# A minibinder against an Actinomycetes cold shock domain

## The starting design and how it sits

The starting design is a helical minibinder of 81 residues, modelled with three of its helices against a cold shock domain-containing protein from Actinomycetes.

Target sequence: MEHRGKVVRWEVDEGWGILESPAVDGPIWAHFSMIEADGFRSLTAGEDVRFAVERAEQDGCHWRAIRVRTA

Starting binder sequence: NGGESLRSNYENYREFLSSPENMAVYEEYRRIARELKREPTEEALEKLRELMERVKEMNPSLELLYEHMEVIFEKRREKLQ

Backbone model:
């Protein structure tokens, strides 16, 4: 199921960040490799995104984003 | 080949991110990259390269990861100049 959300923060030098969505309870960890884009894959805080989630333990988060796209 | 390679990389990245062994090495890479941002040293840069090669050896098909690591490596190397 695809969710709509926003980028809370993005650590460009580490290639990961935190997303949020009204449909998901808690912070969502995202890695650049899960971004569907050409070229350098990164996001920007405040950006609207679409993604699916899976349960995974990463950096204190209990959710991991997959198939991340900019909205 | 583009559709196949993109989807193949996706599943390999999920496996990589789910592997404690891979993530232990990758997390150390991330730590050293942060240290280099604050305090660039040749010793830490050499360690960063070593960790990048370890990840590549463990996961030879993760080209997007390696490309990202090379971008970061070059940024850190330029600060030593």
């Amino acid at each position: 199921m695809e969710h709509r959300g926003k980028v809370v923060r993005w650590e460009v030098d580490e290639g990961w960040g935190i997303l949020e969505s009204p449909a998901v309870d808690g912070p969502i960890w995202a890695h650049f490799s899960m971004i569907e884009a050409d070229g350098f894959r990164s996001l920007t805080a405040g950006e609207d995104v679409r993604f699916a989630v899976e349960r995974a333990e990463q950096d204190g988060c209990h959710w991991r984003a997959i198939r991340v796209r900019t909205a | 080949n583009g559709g196949e390679s993109l989807r193949s990389n996706y599943e390999n990245y999920r496996e990589f991110l789910s592997s404690p062994e891979n993530m232990a090495v990758y997390e150390e890479y991330r730590r050293i990259a942060r240290e280099l941002k604050r305090e660039p040293t040749e010793e830490a840069l050499e360690k960063l390269r070593e960790l990048m090669e370890r990840v590549k050896e463990m996961n030879p098909s993760l080209e997007l990861l390696y490309e990202h690591m090379e971008v970061i490596f070059e940024k850190r190397r330029e600060k030593l100049q």

Helix 1 of the binder lies across target Trp29, His31, Ser33 and Met34 and reaches Glu54 and Arg64. Helix 2 offers positive side chains to the target's acidic loop residues Asp13, Glu14 and Asp59. Helix 4 covers target Phe32 and Phe40 and forms further salt bridges with Asp13.

All structures and effects here are computed predictions, and none has been confirmed by experiment. Each mutant is compared with its parent, the best design up to that point.

## Helices 1 and 4 on the target surface

Binder Arg14 rests against target Met34 and forms a salt bridge with Glu54, but also sits near the like-charged Arg64. What happens to binding with R14H?

Prediction: Binding stays about the same, and the parent is kept. His14 still touches target Met34 and Glu54, with a hydrogen bond in place of the salt bridge. Relief from repulsion by target Arg64 may offset the lost charge pair.

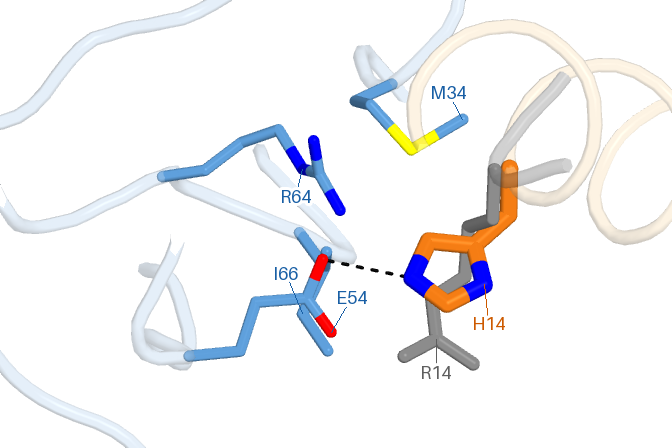
R14H beside target Met34, Glu54 and Arg64, with the old side chain in gray, the new one in orange and target residues in blue. These views use one predicted model apiece and draw its polar contacts as dashes; a bond that most other predictions lack is treated as absent in the text.

On helix 4, binder Leu65 touches target Phe32, while binder His68 touches both Phe32 and Phe40. How does L65A + H68S alter the interaction?

Prediction: The modelled interaction is essentially unaltered, so neither replacement is retained. Ala65 only grazes target Phe32, and Ser68 keeps Phe32 but loses Phe40. Contacts on helix 2 also rearrange, and new hydrogen bonds from binder Tyr26 and Tyr29 to the target backbone may compensate.

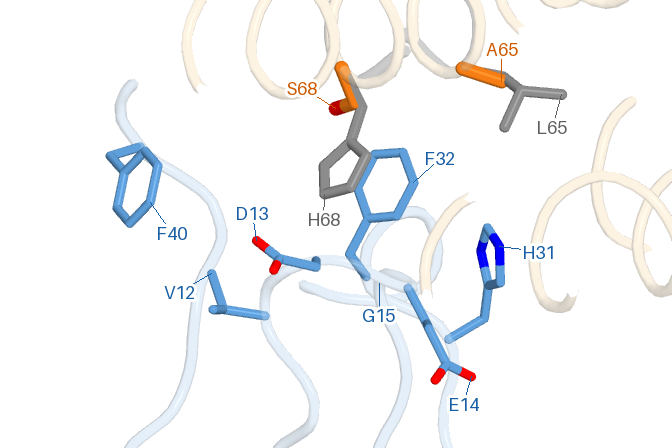
L65A + H68S with target Phe32, Phe40 and the stretch from Val12 to Gly15.

H68R changes only the binder histidine that lies against target Phe32 and Phe40. Is this mutant a stronger or weaker binder than the parent?

Prediction: Neither; it is expected to be about on par, and the parent stays. Arg68 preserves both ring contacts and adds hydrogen bonds to the backbone of target Val12 and Arg41. The cost of confining a flexible, charged side chain may cancel their benefit.

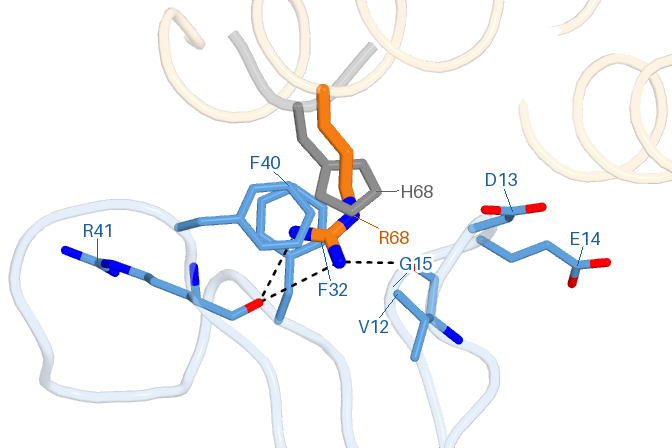
H68R among target Val12, Phe32, Phe40 and Arg41.

Binder Leu17, on helix 1, nestles against target Trp29, His31 and Arg64 and makes a backbone hydrogen bond to Gln58. Binder His68 meets the two target phenylalanines. Is L17W + H68K a good or bad idea for binding?

Prediction: A bad idea; computed binding drops sharply, and the pair is discarded. The mutant has no reliable placement on the target, so its contacts cannot be read. Tryptophan may crowd its site, or lysine may sit poorly against the rings, but the two effects are not separated.

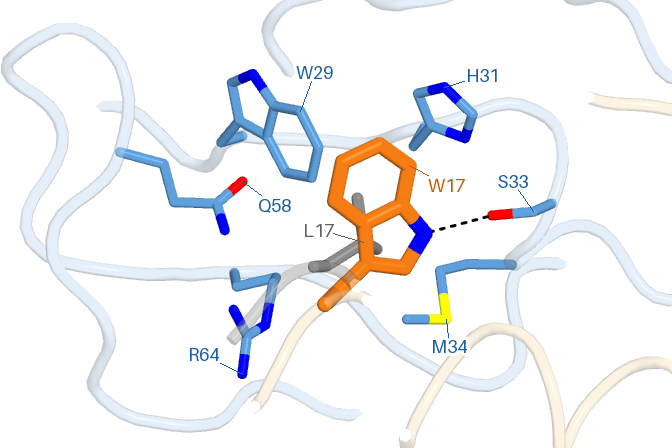
The L17W replacement with target Trp29, His31, Gln58 and Arg64.

Binder Leu6, early in helix 1, makes no consistent contact with the target. Is L6V likely to reinforce the interaction?

Prediction: No, the interaction is likely left as is, and Leu6 remains. Val6 makes no lasting target contact either, which probably explains why a smaller hydrophobic side chain matters so little.

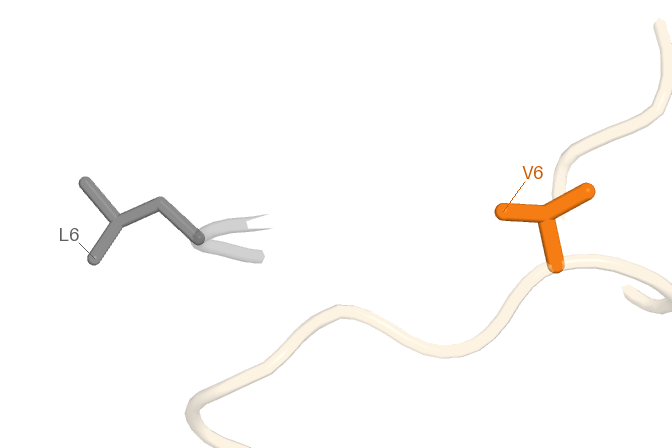
L6V with the old binder laid onto the new pose and no target residue close enough to draw.

## Helix 2 and the phenylalanine patch

Binder Tyr26, on helix 2, leans on target His31 and hydrogen bonds to it, while binder His68 contacts target Phe32 and Phe40. What does Y26Q + H68L do to binding?

Prediction: Modelled binding decreases, and the parent stands. Leu68 still reaches both phenylalanines, but Gln26 has no stable target contact, and binder Lys37 loses its salt bridge to target Asp13. New contacts appear from binder Tyr13, Tyr29 and Leu64. Loss of the Tyr26 ring is a plausible cause of the decline, although this pair does not isolate it.

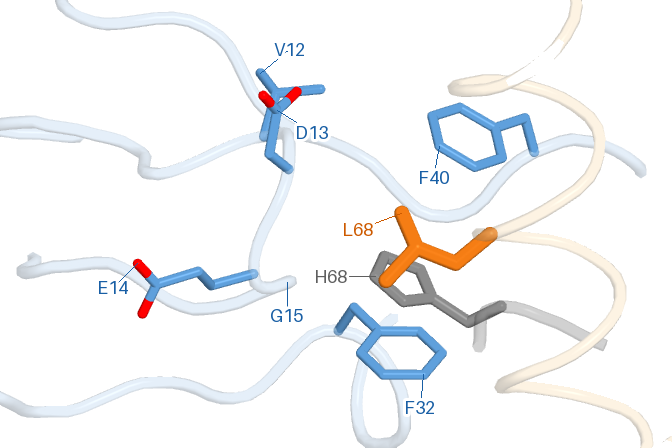
The H68L replacement near target Gly15, Phe32 and Phe40.

Binder Arg30, also on helix 2, forms salt bridges with target Glu14 and Asp59 and lies against Trp16. How does R30E change the interaction?

Prediction: The computed interaction is greatly diminished, so Arg30 is kept. No dependable complex emerges. The likely reason is that glutamate removes the salt bridges and brings a negative charge next to two acidic target residues.

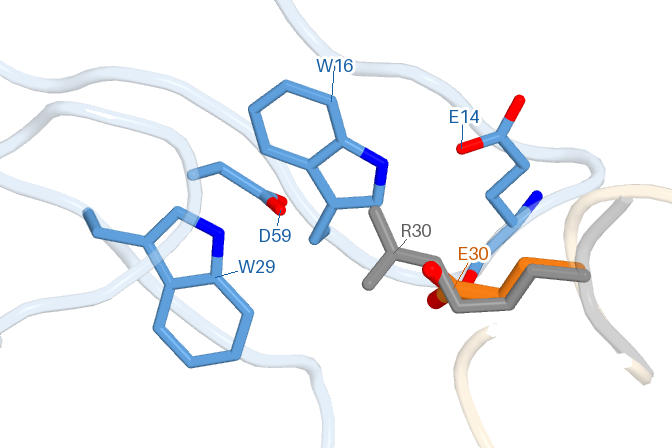
R30E laid onto the parent's pose, with target Glu14, Trp16, Trp29 and Asp59.

On helix 4, binder Leu64 touches target Arg41, and binder Val71 touches target Phe40. Does L64E + V71F bind more strongly or more weakly than the parent?

Prediction: It is expected to bind more weakly and is set aside. A new salt bridge and an aromatic contact look possible on paper, but the modelled placement is too uncertain to support either. The contacts do not reveal which replacement is responsible.

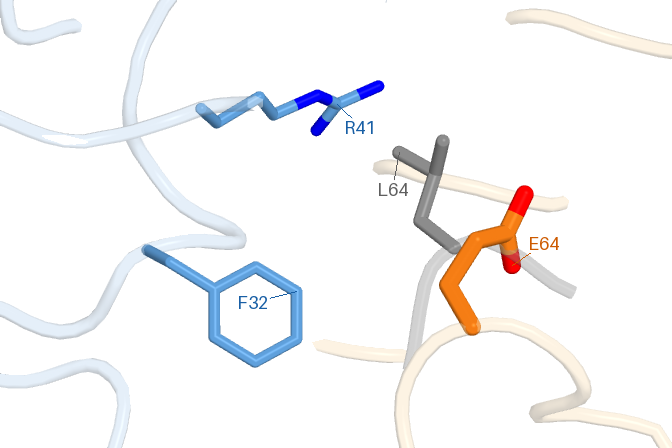
The L64E replacement beside target Phe32 and Arg41.

## Around target His31 and Glu14

Binder Leu17 sits against target Trp29, His31 and Arg64, and binder His68 against target Phe32 and Phe40. Is L17S + H68I good or bad for binding?

Prediction: Neither, really; predicted binding holds steady, and the parent is retained. Ser17 makes no regular target contact, while Ile68 keeps both phenylalanines. The binder shifts, bringing its Tyr13 onto target Trp29, His31 and Met34 as its Tyr10 leaves target Met34 and Arg67. Tyr13 may thus stand in for the missing leucine.

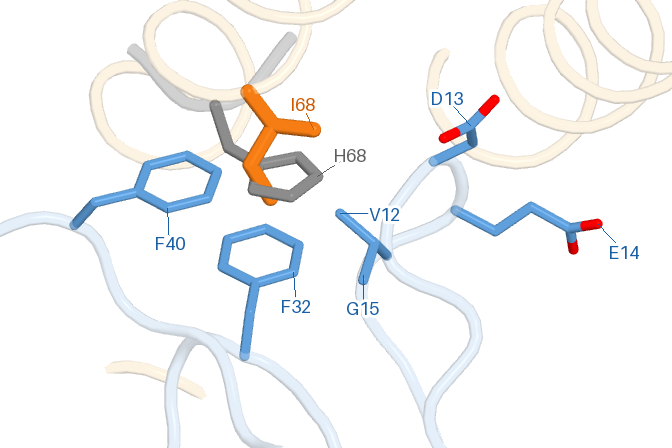
The H68I replacement with target Phe32, Phe40 and Val12 through Gly15.

In the parent, binder Tyr13 touches target Ser33, and binder Arg34 lies against target Glu14 in a salt bridge. Is Y13F + R34K likely to strengthen the interaction?

Prediction: No, it is likely to undermine it severely, and the pair is dropped. The binder finds no convincing position on the target. Both replacements look conservative, since one removes only a hydroxyl and the other keeps a positive charge, and this mutant alone cannot assign the blame.

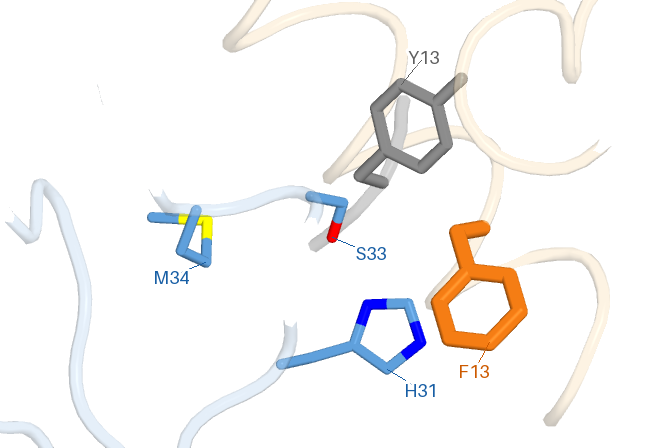
The Y13F replacement near target His31, Ser33 and Met34.

R34H puts a shorter, mostly neutral side chain in place of the helix 2 arginine that pairs with target Glu14. What happens to binding?

Prediction: Computed binding stays put, and so does the parent. His34 hydrogen bonds to target Glu14, suggesting that a polar contact can substitute for this salt bridge.

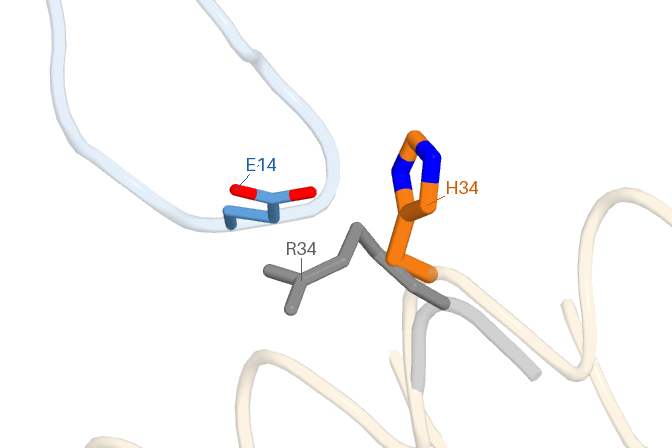
R34H beside target Glu14.

How does R34K alone, at the same binder position facing target Glu14, alter the interaction?

Prediction: It leaves the expected strength about unaltered and is not adopted. Lys34 hardly reaches target Glu14, while binder Arg14 gains contact with target Ile66. The salt bridge at position 34 therefore seems dispensable, and the large loss with Y13F + R34K points to Y13F, either by itself or in that combination.

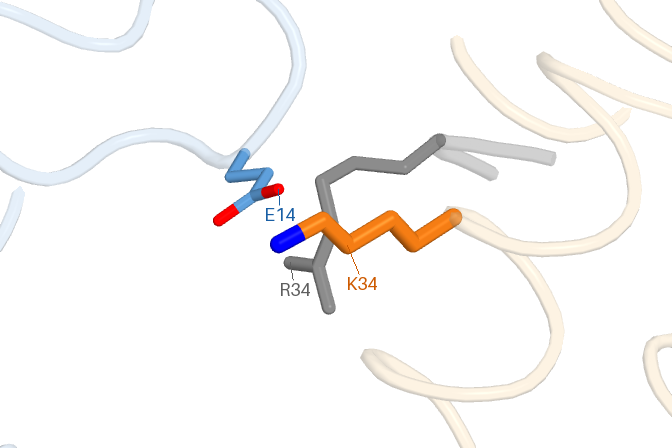
R34K beside target Glu14.

Binder Leu17 and Tyr26 both contact target His31, and the leucine also meets target Trp29 and Arg64. Is L17K + Y26W a stronger or weaker binder than the parent?

Prediction: It is computed to be far weaker and is rejected. Without a trustworthy bound arrangement, any explanation is tentative. Lysine would bring positive charge near target Arg64, and tryptophan may not fit where the tyrosine does.

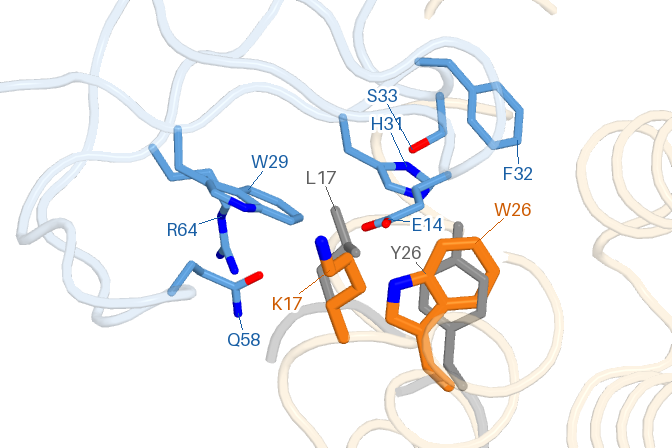
L17K + Y26W laid onto the parent's pose, with target Glu14, Trp29, His31 and Arg64.

## Around the target's short helix

Binder His68 touches Phe32, in the target's short helix, and Phe40, in a target loop. Is H68F a good or bad move for binding?

Prediction: A good move; predicted affinity rises greatly, and this mutant becomes the parent. Phe68 keeps both ring contacts and also presses against target Asp13, Glu14 and Gly15. Elsewhere, binder Phe16 meets target His31, binder Tyr13 takes over target Met34 from Tyr10, and binder Ser18 loses its hydrogen bond to target Arg64. Binder Tyr26 moves its hydrogen bond from target His31 to the Glu14 backbone.

A broad, nonpolar ring probably fills this site better than histidine does. Arginine brings no gain here, and neither do the mutants carrying leucine or isoleucine, although a second replacement clouds each of those two comparisons.

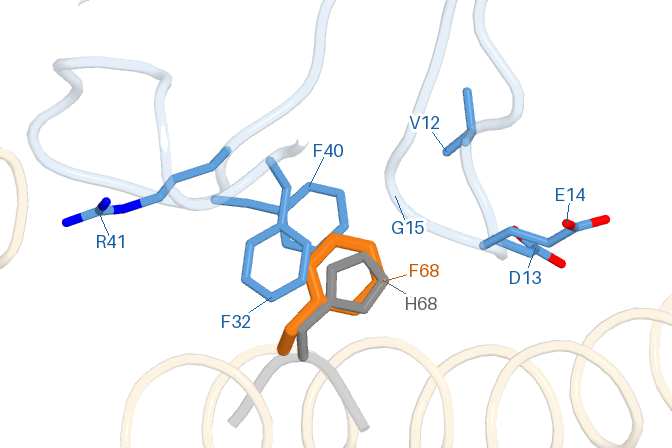
H68F among target Asp13, Glu14, Gly15, Phe32 and Phe40.

In the new parent, binder Tyr26 rests on target Glu14 and His31 and hydrogen bonds to the Glu14 backbone. Is Y26R likely to reinforce the interaction?

Prediction: No, the interaction is likely to be badly weakened, and Tyr26 stays. Arg26 merely brushes target Gln58. Binder Leu17 also loses target His31, and binder Arg30 loses target Trp16. The tyrosine appears to support the surrounding packing in a way that a flexible positive side chain cannot, even near acidic residues.

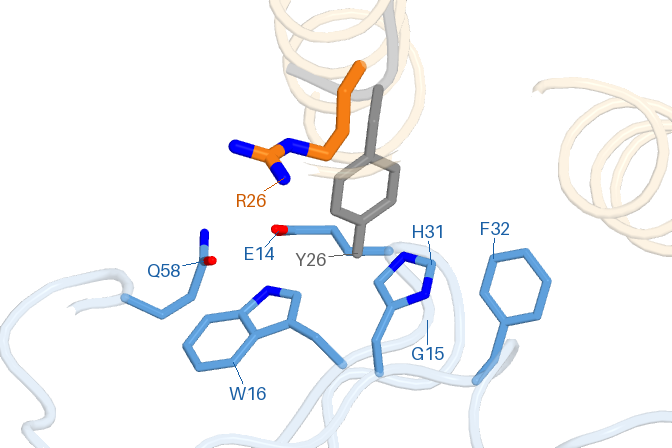
Y26R with target Glu14, Trp16, His31 and Gln58.

Binder Tyr13 now contacts target Ser33 and Met34, while binder Lys75, on helix 4, forms a salt bridge with target Asp13. What happens to binding with Y13N + K75R?

Prediction: Modelled binding increases, and both replacements are carried forward. Asn13 keeps the contacts with target Ser33 and Met34 and adds a hydrogen bond to the Ser33 backbone. Arg75 gives up the salt bridge and lies against target Phe40. Either change could account for the gain. Asparagine, like tyrosine and unlike phenylalanine, has a hydrogen-bonding side chain, which may matter at binder position 13.

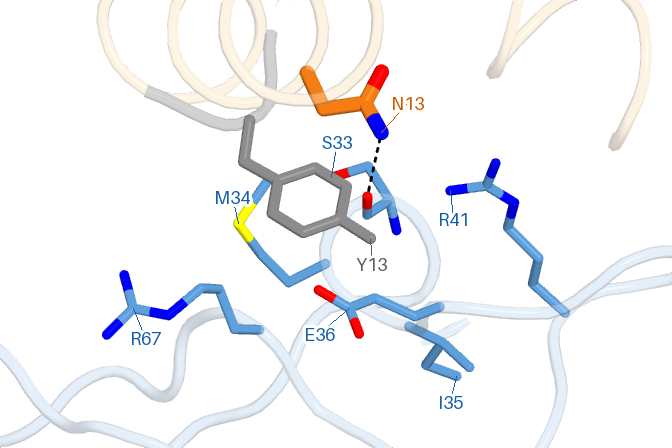
The Y13N replacement near target Ser33, Met34, Ile35 and Glu36.

## What this target wants from a binder

The best design overall is H68F + Y13N + K75R. It is predicted to bind far better than the starting design, and its interface is modelled with confidence.

Final binder sequence: NGGESLRSNYENNREFLSSPENMAVYEEYRRIARELKREPTEEALEKLRELMERVKEMNPSLELLYEFMEVIFERRREKLQ

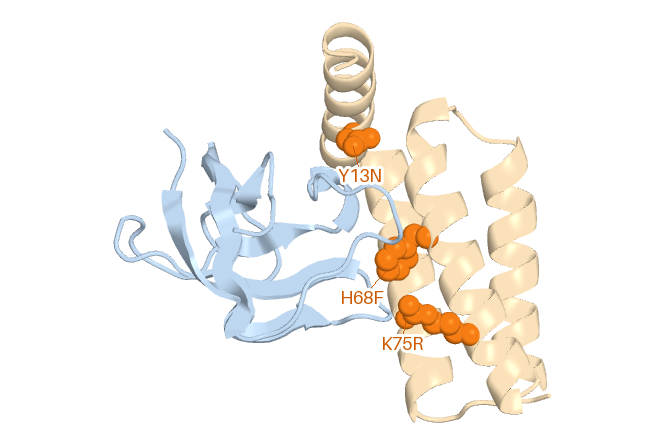
The whole final complex, with the target in pale blue, the binder in pale orange and the side chains changed by H68F + Y13N + K75R as orange spheres.

The predictions most clearly favor phenylalanine at binder position 68, where it spans target Phe32, Phe40 and Asp13 through Gly15. Binder Leu65, Val71, Ile72 and Arg75 add packing around the two target rings. On helix 2, the predictions favor tyrosine at position 26, against target Glu14 and His31, and arginine at position 30, bridging target Glu14 and Asp59.

On helix 1 the evidence is less direct. Position 13 seems to suit a side chain that can hydrogen bond near target Ser33. Leucine fits position 17, although serine is tolerated alongside H68I when the binder shifts. Binder positions 6, 14 and 34 accept the single replacements tried with little predicted effect.

The predictions argue against a negative charge at binder position 30 or arginine at 26, and probably against phenylalanine at 13. They also disfavor L17W + H68K, L17K + Y26W, Y26Q + H68L and L64E + V71F, though these warnings apply to the pairs as tested.